Designing an antibody against an actinomycete thioredoxin

The site on this thioredoxin from Actinomycetes posed a problem of mixed chemistry. A binder had to cover a greasy stretch of strand and helix while also meeting loops with exposed backbone groups and scattered charges. Covering hydrocarbon is generally favorable, but burying a polar group without a partner carries a cost. All structures and binding effects described here were computed, and none was measured.

Target sequence: MATQTLTQQNFDEVITGNDVVLVDFWASWCGPCRSFAPTFEASSEKHTDVVHGKVDTEAEQGLAAAANIRSIPTIMAFREGVLVFAQPGALPPAALEDLVTQVKGLDMDEVRKQIAEQASAAE

Starting antibody variable domains: VH: EVQLLESGGGLVQPGGSLRLSCAASGFTISEDDTSWVRQAPGKGLEWVSAIYVFRGRTYYADSVKGRFTISRDNSKNTLYLQMNSLRAEDTAVYYCAKDPDNGDYFSFWGQGTLVTVSS VL: DIVMTQSPDSLAVSLGERATINCKSSQSHYPVINLFENLAWYQQKPGQPPKLLIYWDYYQESGVPDRFSGSGSGTDFTLTISSLQAEDVAVYYCQQSDISRDTFGQGTKVEIK

Predicted complex (target, then binder):
């Protein structure tokens, strides 16, 4: 599956409608973003069961602000609609493969339990 | 090949000013994040400042905020650190540093330039 | 602000033995759940700039010997040198980045016993 453009209009639908979603926040004038794009595309062709979304931060400034993007590229991963990874920086191919493997291997009952505990502690 | 070369260090009196330069090669300074990190003699590493390509945002450690200014000249592919109102505690080796992936860690470092602030 | 505290400040280990360096952050830097911590380890020898060893907790930088490994979670992190070599005598720093600033630990000096 090729990469999919994400916008403010479709972002929530894609995130909640798919088991695993990876998101690359990028811009055309960002050197590391351009260097990473082939790696992300290759991953999308190998892992057809994983949605690989791209957000152009110049076109989607509201979405980038809502996601608290302060550096690009930023890679996010969602499992069952839950944000489980957010890091600045492009990923080497091996690290991106490992990310996919780890996201798929998450015990989402445990993840949701941890989120609930963190929310209670913050209150 | 990524290379970073600092220059402009030297001896300066307290209250004085100095501008450090970091000549970059192997990448385009306007397209990558870059930082200044310093190390006082016999002490550990201290992050000083960064300039991010995203929105051209600049960030500073509290110890230098208001006195130091990070900038770049894209035509010279050079990063700068303008240091004003210098204090004895600013005495350090100053490195420019970057990660080619913009990952907020530093895989490439210059050799550093020494700034000495003393009477 | 995040404070990174390393322990011990100094460590003496026999050649071929395991060296363990700990790093603790004063707070977690990610907002909810994060599979990888944004923590790096550096080696610095006298008169040289730091050299990146480990990023994202446990990923080795290219060219770093397999004897270096990182681990940890939340606020507690460890760098391990499984079999200390003479060339590993250096000061080691951890670093955790906040999105708007980076913070280093104070350093741990590793020596041959």
């Amino acid at each position: 599956m090729a990469t999919q453009t994400l916008t403010q209009q479709n972002f929530d639908e894609v995130i909640t409608g798919n088991d695993v979603v990876l998101v690359d926040f990028w811009a055309s004038w960002c050197g590391p973003c351009r260097s990473f794009a082939p790696t992300f595309e290759a991953s999308s062709e190998k892992h057809t069961d994983v949605v690989h979304g791209k957000v152009d931060t110049e076109a989607e400034q509201g979405l980038a602000a809502a996601a608290n993007i302060r550096s690009i590229p930023t890679i996010m991963a969602f499992r069952e609609g839950v944000l489980v990874f957010a890091q600045p920086g492009a990923l080497p191919p091996a690290a991106l493969e490992d990310l996919v493997t780890q996201v798929k291997g998450l015990d989402m009952d445990e993840v949701r339990k941890q989120i609930a505990e963190q929310a209670s502690a913050a209150e | 090949e990524v290379q970073l070369l600092e220059s402009g260090g030297g001896l300066v009196q307290p209250g004085g000013s100095l501008r450090l330069s970091c000549a970059a090669s192997g990448f385009t300074i306007s397209e990558d994040d870059t930082s200044w990190v310093r190390q006082a003699p016999g002490k550990g590493l201290e992050w000083v400042s960064a300039i991010y390509v995203f929105r051209g945002r600049t960030y500073y450690a509290d110890s230098v905020k208001g006195r130091f200014t990070i900038s770049r000249d894209n035509s010279k592919n050079t990063l700068y650190l303008q240091m004003n109102s210098l204090r004895a505690e600013d005495t350090a080796v100053y490195y420019c540093a970057k990660d080619p992936d913009n990952g907020d860690y530093f895989s490439f470092w210059g050799q550093g330039t020494l700034v000495t602030v003393s009477s | 602000d995040i404070v990174m505290t390393q322990s011990p400040d100094s460590l003496a280990v026999s050649l071929g033995e395991r060296a363990t360096i700990n790093c603790k952050s004063s707070q977690s830097h990610y907002p909810v759940i994060n599979l990888f911590e944004n923590l790096a380890w550096y080696q610095q020898k006298p008169g040289q700039p730091p050299k990146l060893l480990i990023y994202w907790d446990y990923y080795q930088e290219s060219g770093v010997p397999d004897r270096f490994s990182g681990s940890g979670s939340g606020t507690d992190f460890t760098l391990t040198i499984s079999s200390l070599q003479a060339e590993d005598v250096a000061v080691y720093y951890c670093q955790q980045s906040d999105i708007s600033r980076d913070t280093f630990g104070q350093g741990t000096k590793v020596e041959i016993k």

Residues are numbered sequentially along each chain, not by an antibody convention. At the start, the heavy chain lay against the target's Trp29 to Arg34 segment and the loop around Arg70, while the light chain covered the strand around Phe85 and the neighboring helices. Each mutant was built on the running best and compared with it.

Mutant 1. Heavy-chain D32Y replaced a CDR-H1 aspartate that rested on target Pro32. The mutation was predicted to be helpful and became the running best. The tyrosine covered target Gly31 as well as Pro32, probably because a flat ring suits this small nonpolar surface better than a carboxylate does.

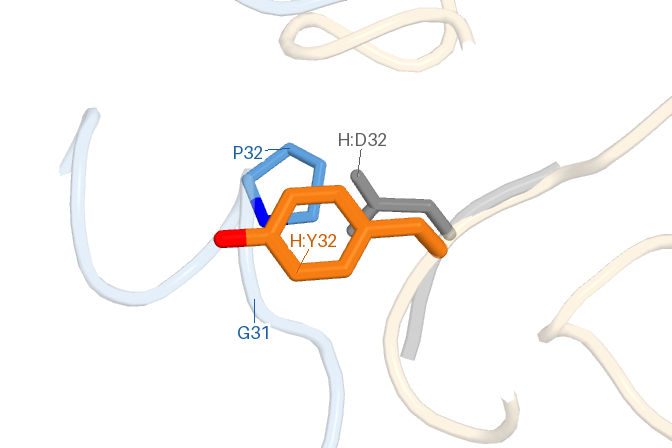
Heavy-chain D32Y beside target Gly31 and Pro32, with the old side chain gray, the new one orange and target residues blue. These views use one predicted model apiece and draw its polar contacts as dashes; the text goes by what most predictions agree on, which may be fewer bonds.

Mutant 2. Heavy-chain R55G removed an arginine lying against target Gln61. Light-chain Y30K changed a residue grazing target Ala86, and light-chain F36L one packed against target Phe85, Leu91 and Ala95. The set was predicted to be harmless, but was not kept. The glycine lost contact and the lysine only brushed target Gln87. The leucine retained the ring's partners, suggesting that aliphatic packing could serve there.

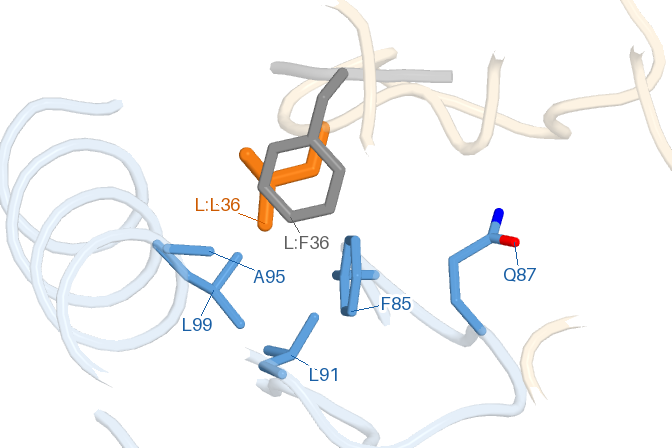
Light-chain F36L with target Phe85, Leu91 and Ala95.

Mutant 3. Heavy-chain R57K altered a residue skimming target Ile69 and Arg70. It came with light-chain I33F, at a contact with target Val84 and Leu106, and light-chain F36W, on the Phe85 patch. No change was predicted, and the running best stood. The lysine made no lasting contact, the phenylalanine reached target Val111, Gln114 and Ile115, and the tryptophan met Phe85 and Leu99. The larger rings seemed mainly to exchange partners.

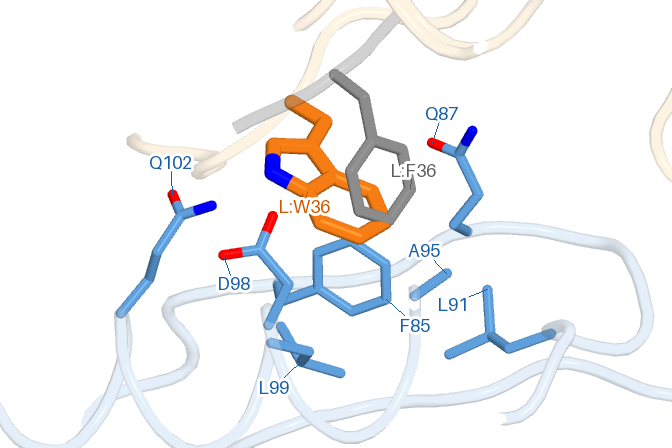
Light-chain F36W with target Phe85, Leu91, Ala95 and Leu99.

Mutant 4. Heavy-chain F54W enlarged the CDR-H2 ring nestled among target Thr57 and Ile69 to Ile72. This brought a predicted loss and was dropped. The indole reached target Ala64 but left Ser71, and heavy-chain Val53 lost target Cys30. The pocket probably accommodated a double ring poorly.

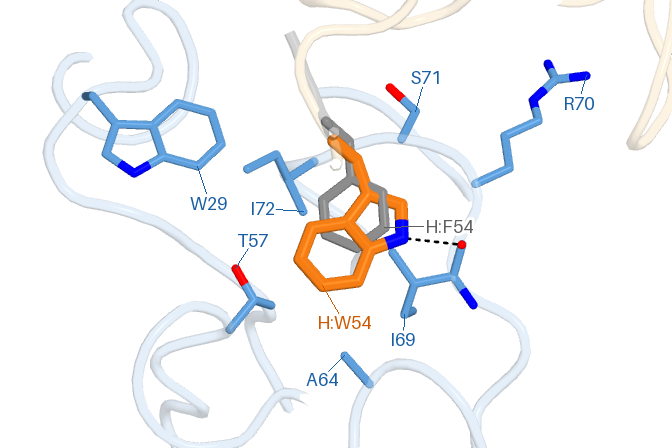
Heavy-chain F54W among target Thr57, Ala64 and Ile69 to Ile72.

Mutant 5. Heavy-chain V53A trimmed a valine on target Trp29 and Cys30, while light-chain V32G removed one on target Val84, Val111 and Ile115. The pair gave a predicted gain and became the running best. The alanine still met Trp29, though the glycine only grazed target Gln114. Heavy-chain Phe54 now reached Trp29, heavy-chain Tyr52 packed against target Arg70, and light-chain Tyr30 hydrogen-bonded to the backbone of target Ala86. Less bulk may have let the loops settle, but neither mutation was tested alone.

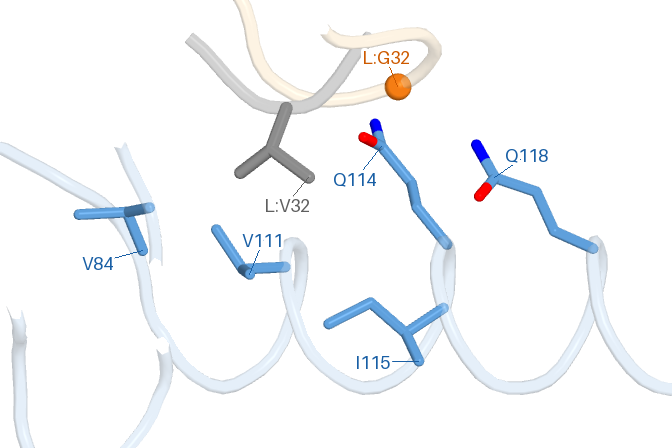
Light-chain V32G near target Val84, Val111, Gln114 and Ile115.

Mutant 6. Heavy-chain R57Y replaced an arginine hydrogen-bonded to the backbone of target Ile69. Light-chain F36E put an acid against target Phe85, Leu91 and Leu99, and light-chain Y58W changed a ring at the edge of target Asp98 and Gln102. The prediction was neutral, so nothing was carried forward. The tyrosine lay on target Arg70, and the tryptophan stayed marginal. The glutamate kept Phe85 and made a backbone hydrogen bond to target Gln87, which may have offset lost packing.

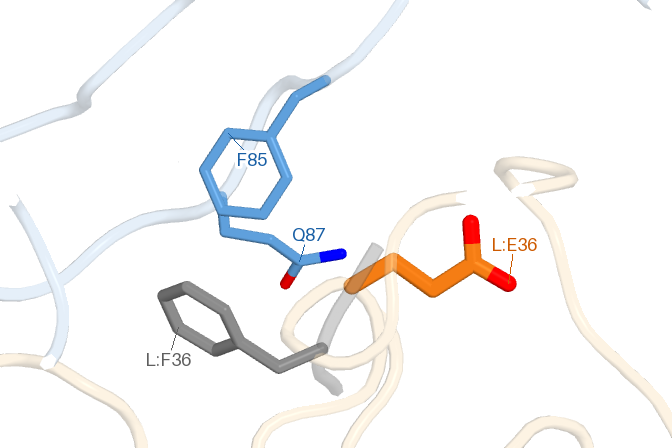
Light-chain F36E near target Phe85 and Gln87, with the old binder laid onto the new pose.

Mutant 7. Heavy-chain G103E and D104V changed CDR-H3 residues that lightly touched target Pro88 and, for the glycine, Gly89. Predicted to be harmful, the pair was discarded. The glutamate pressed against target Gly89 and Ala90, while the valine remained peripheral. An unpaired charge or the loss of glycine's backbone freedom could have been responsible, as could removal of the aspartate.

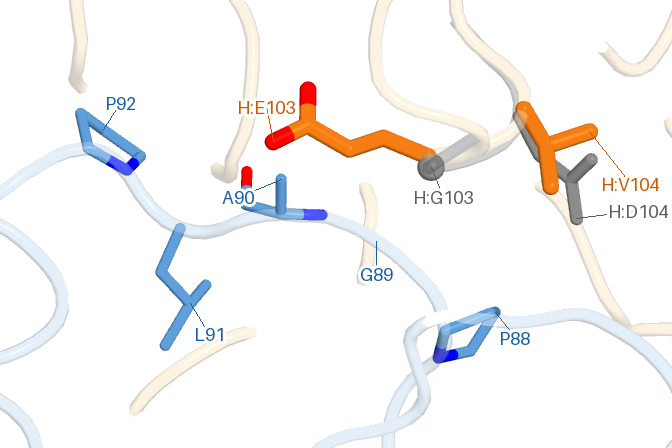
Heavy-chain G103E and D104V beside target Pro88 to Pro92.

Mutant 8. Heavy-chain R55Q changed a residue now just brushing target Thr57 and Gln61, and heavy-chain R57W removed the partner of the target's Ile69 backbone. Light-chain Y59I replaced a ring that lay on target Ala94 and Ala95 and hydrogen-bonded to the Ala94 backbone. The combination was predicted to be harmless and left the running best in place. The glutamine lost contact, the tryptophan rested on target Arg70, and the isoleucine shifted to target Pro92. New packing perhaps made up for lost hydrogen bonds.

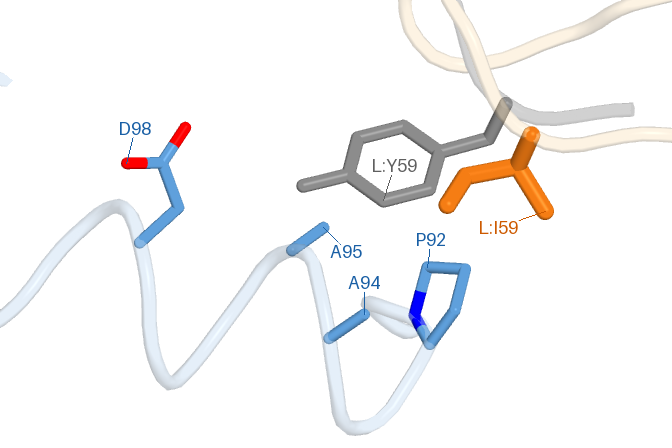
Light-chain Y59I near target Pro92, Ala94, Ala95 and Asp98.

Mutant 9. Heavy-chain D33N neutralized an aspartate hydrogen-bonded to target Ser71, and heavy-chain R55G removed the arginine near target Thr57 and Gln61. Predicted binding was about the same, and neither was kept. The glycine made no steady contact, while the asparagine preserved the Ser71 bond, which apparently needed no charge.

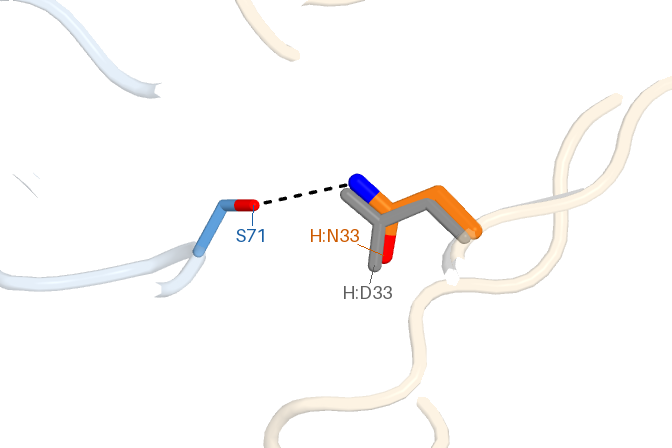
Heavy-chain D33N beside target Ser71.

Mutant 10. Heavy-chain F54Y added a hydroxyl to the ring held by target Trp29, Thr57 and Ile69 to Ile72. It was predicted to be harmless, without displacing the running best. Tyrosine kept all those partners, so the pocket seemed to admit a hydroxyl without rewarding it.

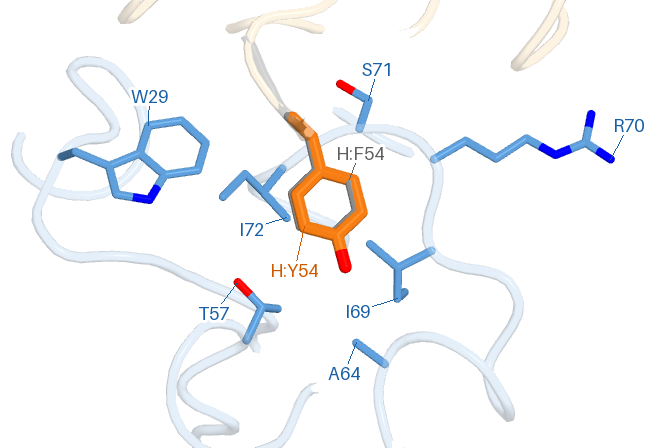
Heavy-chain F54Y among target Trp29, Thr57 and Ile69 to Ile72.

Mutant 11. Heavy-chain F54Y returned in that pocket with light-chain L35I, at a contact with target Val84, Phe85 and Gln102, and light-chain S100T, at the fringe of target Arg70. Neither gain nor loss was predicted, and the set was put aside. The tyrosine sat as before, the isoleucine exchanged Val84 for target Leu99, and the threonine leaned on Arg70. These conservative changes probably left the overall fit similar.

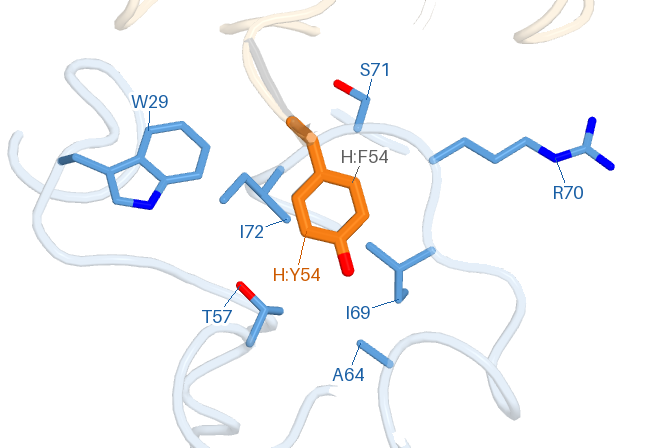
Heavy-chain F54Y in the pocket of target Trp29, Thr57 and Ile69 to Ile72.

Mutant 12. Light-chain P31L replaced a proline grazing target Gln118, light-chain F36L shrank the ring on target Phe85, Leu91 and Leu99, and light-chain I99E changed a CDR-L3 residue lying on target Arg70. A predicted gain made this the running best. Light-chain Leu31 packed against target Ile115. Light-chain Leu36 covered target Phe85, Leu91 and Ala95, with a backbone hydrogen bond to Gln102, and the glutamate formed a salt bridge with Arg70. Both packing and charge pairing could have contributed.

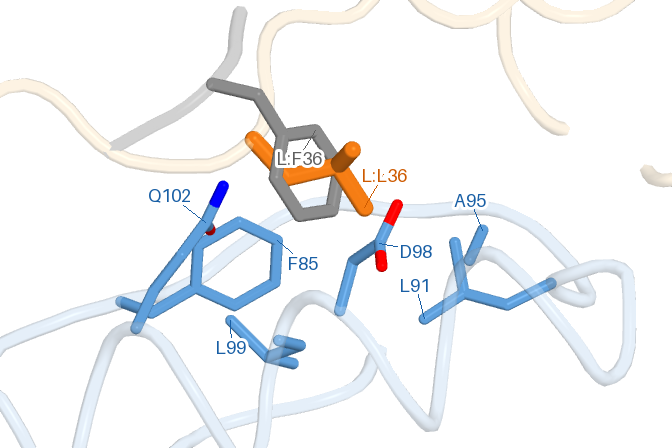
Light-chain F36L with target Phe85, Leu91, Ala95, Leu99 and Gln102.

Mutant 13. Light-chain D102V changed a CDR-L3 aspartate with no steady target contact. It was predicted to be harmless and was not adopted. The valine made no steady contact either, which likely explained the indifference.

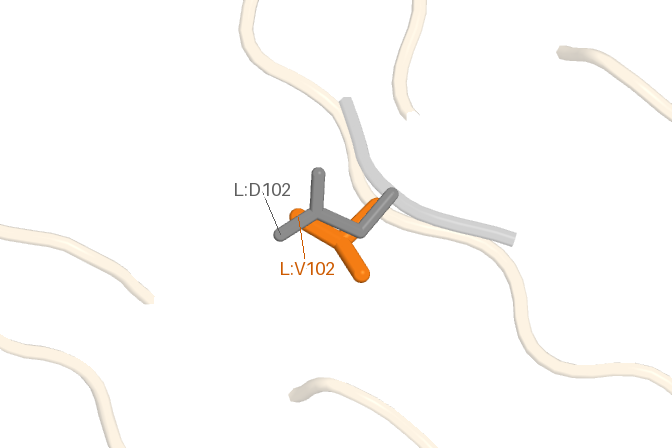
Light-chain D102V, with no target residue close enough to draw.

Mutant 14. Heavy-chain F54Y, in the pocket by target Ile72, was paired with light-chain E99N, which replaced the acid bridging to target Arg70. The predicted result was level with the running best, which was retained. The tyrosine kept the ring's contacts. The asparagine packed against Arg70 and made a backbone hydrogen bond to it, perhaps compensating for the salt bridge.

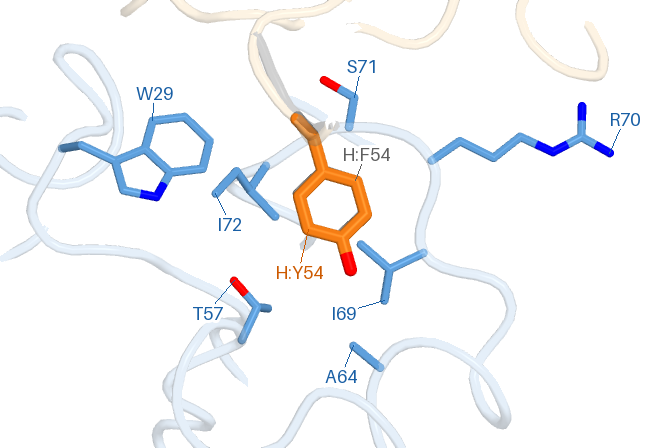
Heavy-chain F54Y surrounded by target Trp29, Thr57 and Ile69 to Ile72.

Mutant 15. Light-chain E99N alone removed the charge facing target Arg70. It too was predicted to be harmless, and the glutamate stayed. A backbone hydrogen bond again replaced the salt bridge, suggesting that charge pairing was not essential to the gain in mutant 12.

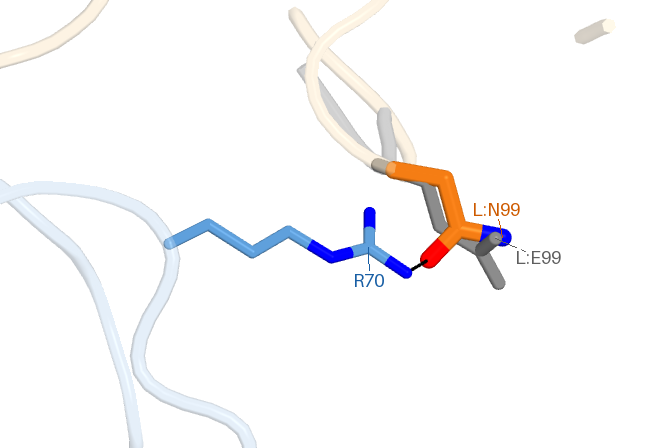
Light-chain E99N beside target Arg70.

Mutant 16. Heavy-chain D33E lengthened the partner of target Ser71, and light-chain L31P removed the leucine on target Ile115. Light-chain Y59R replaced the ring that lay on target Ala94 and Ala95 and hydrogen-bonded to their backbones and to Asp98. The predicted loss was large, and the mutant was rejected. The glutamate kept its Ser71 bond, the proline only brushed target Gln114 and Gln118, and the arginine had no steady contact. Weakening both light-chain helix contacts at once may have been costly, although the longer acid could not be excluded.

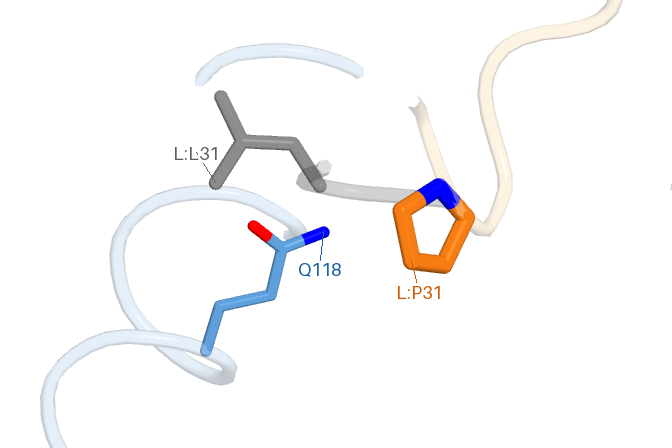
Light-chain L31P near target Gln118, with the old binder laid onto the new pose.

Mutant 12 was the best design overall. It carried heavy-chain D32Y and V53A with light-chain P31L, V32G, F36L and I99E. Its predicted gain over the start was large, and its interface was modelled with confidence.

Final sequence: VH: EVQLLESGGGLVQPGGSLRLSCAASGFTISEYDTSWVRQAPGKGLEWVSAIYAFRGRTYYADSVKGRFTISRDNSKNTLYLQMNSLRAEDTAVYYCAKDPDNGDYFSFWGQGTLVTVSS VL: DIVMTQSPDSLAVSLGERATINCKSSQSHYLGINLLENLAWYQQKPGQPPKLLIYWDYYQESGVPDRFSGSGSGTDFTLTISSLQAEDVAVYYCQQSDESRDTFGQGTKVEIK

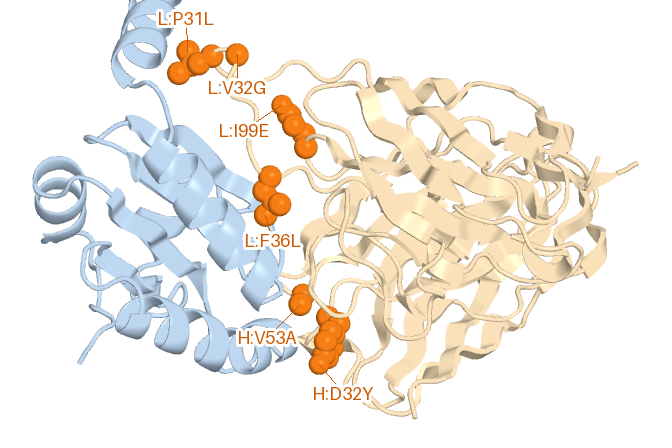
The final complex, with the target pale blue, the binder pale orange and side chains that differ from the start as orange spheres.

On the heavy chain, the predictions favored tyrosine at position 32 over target Gly31 and Pro32, the only gain traced to one mutation. They favored phenylalanine or tyrosine at 54 in the pocket by target Ile72, and aspartate or asparagine at 33 for target Ser71. Heavy-chain Asp101 and Asn102, never varied, held the backbone of target Ala90, Gly89 and Ile72, while heavy-chain Glu31 paired with target Arg34.

On the light chain, the favored design placed aliphatic side chains at 31, 33, 35 and 36 across target Ile115, Val84, Phe85 and Leu91, though 36 tolerated varied chemistry. Tyrosine at 59 covered the target's Ala94 helix, and glutamate or asparagine at 99 suited target Arg70. Small residues at heavy-chain 53 and light-chain 32 were favored as a pair. The predictions argued against tryptophan at heavy-chain 54, against heavy-chain G103E with D104V, and most strongly against combining heavy-chain D33E with light-chain L31P and Y59R.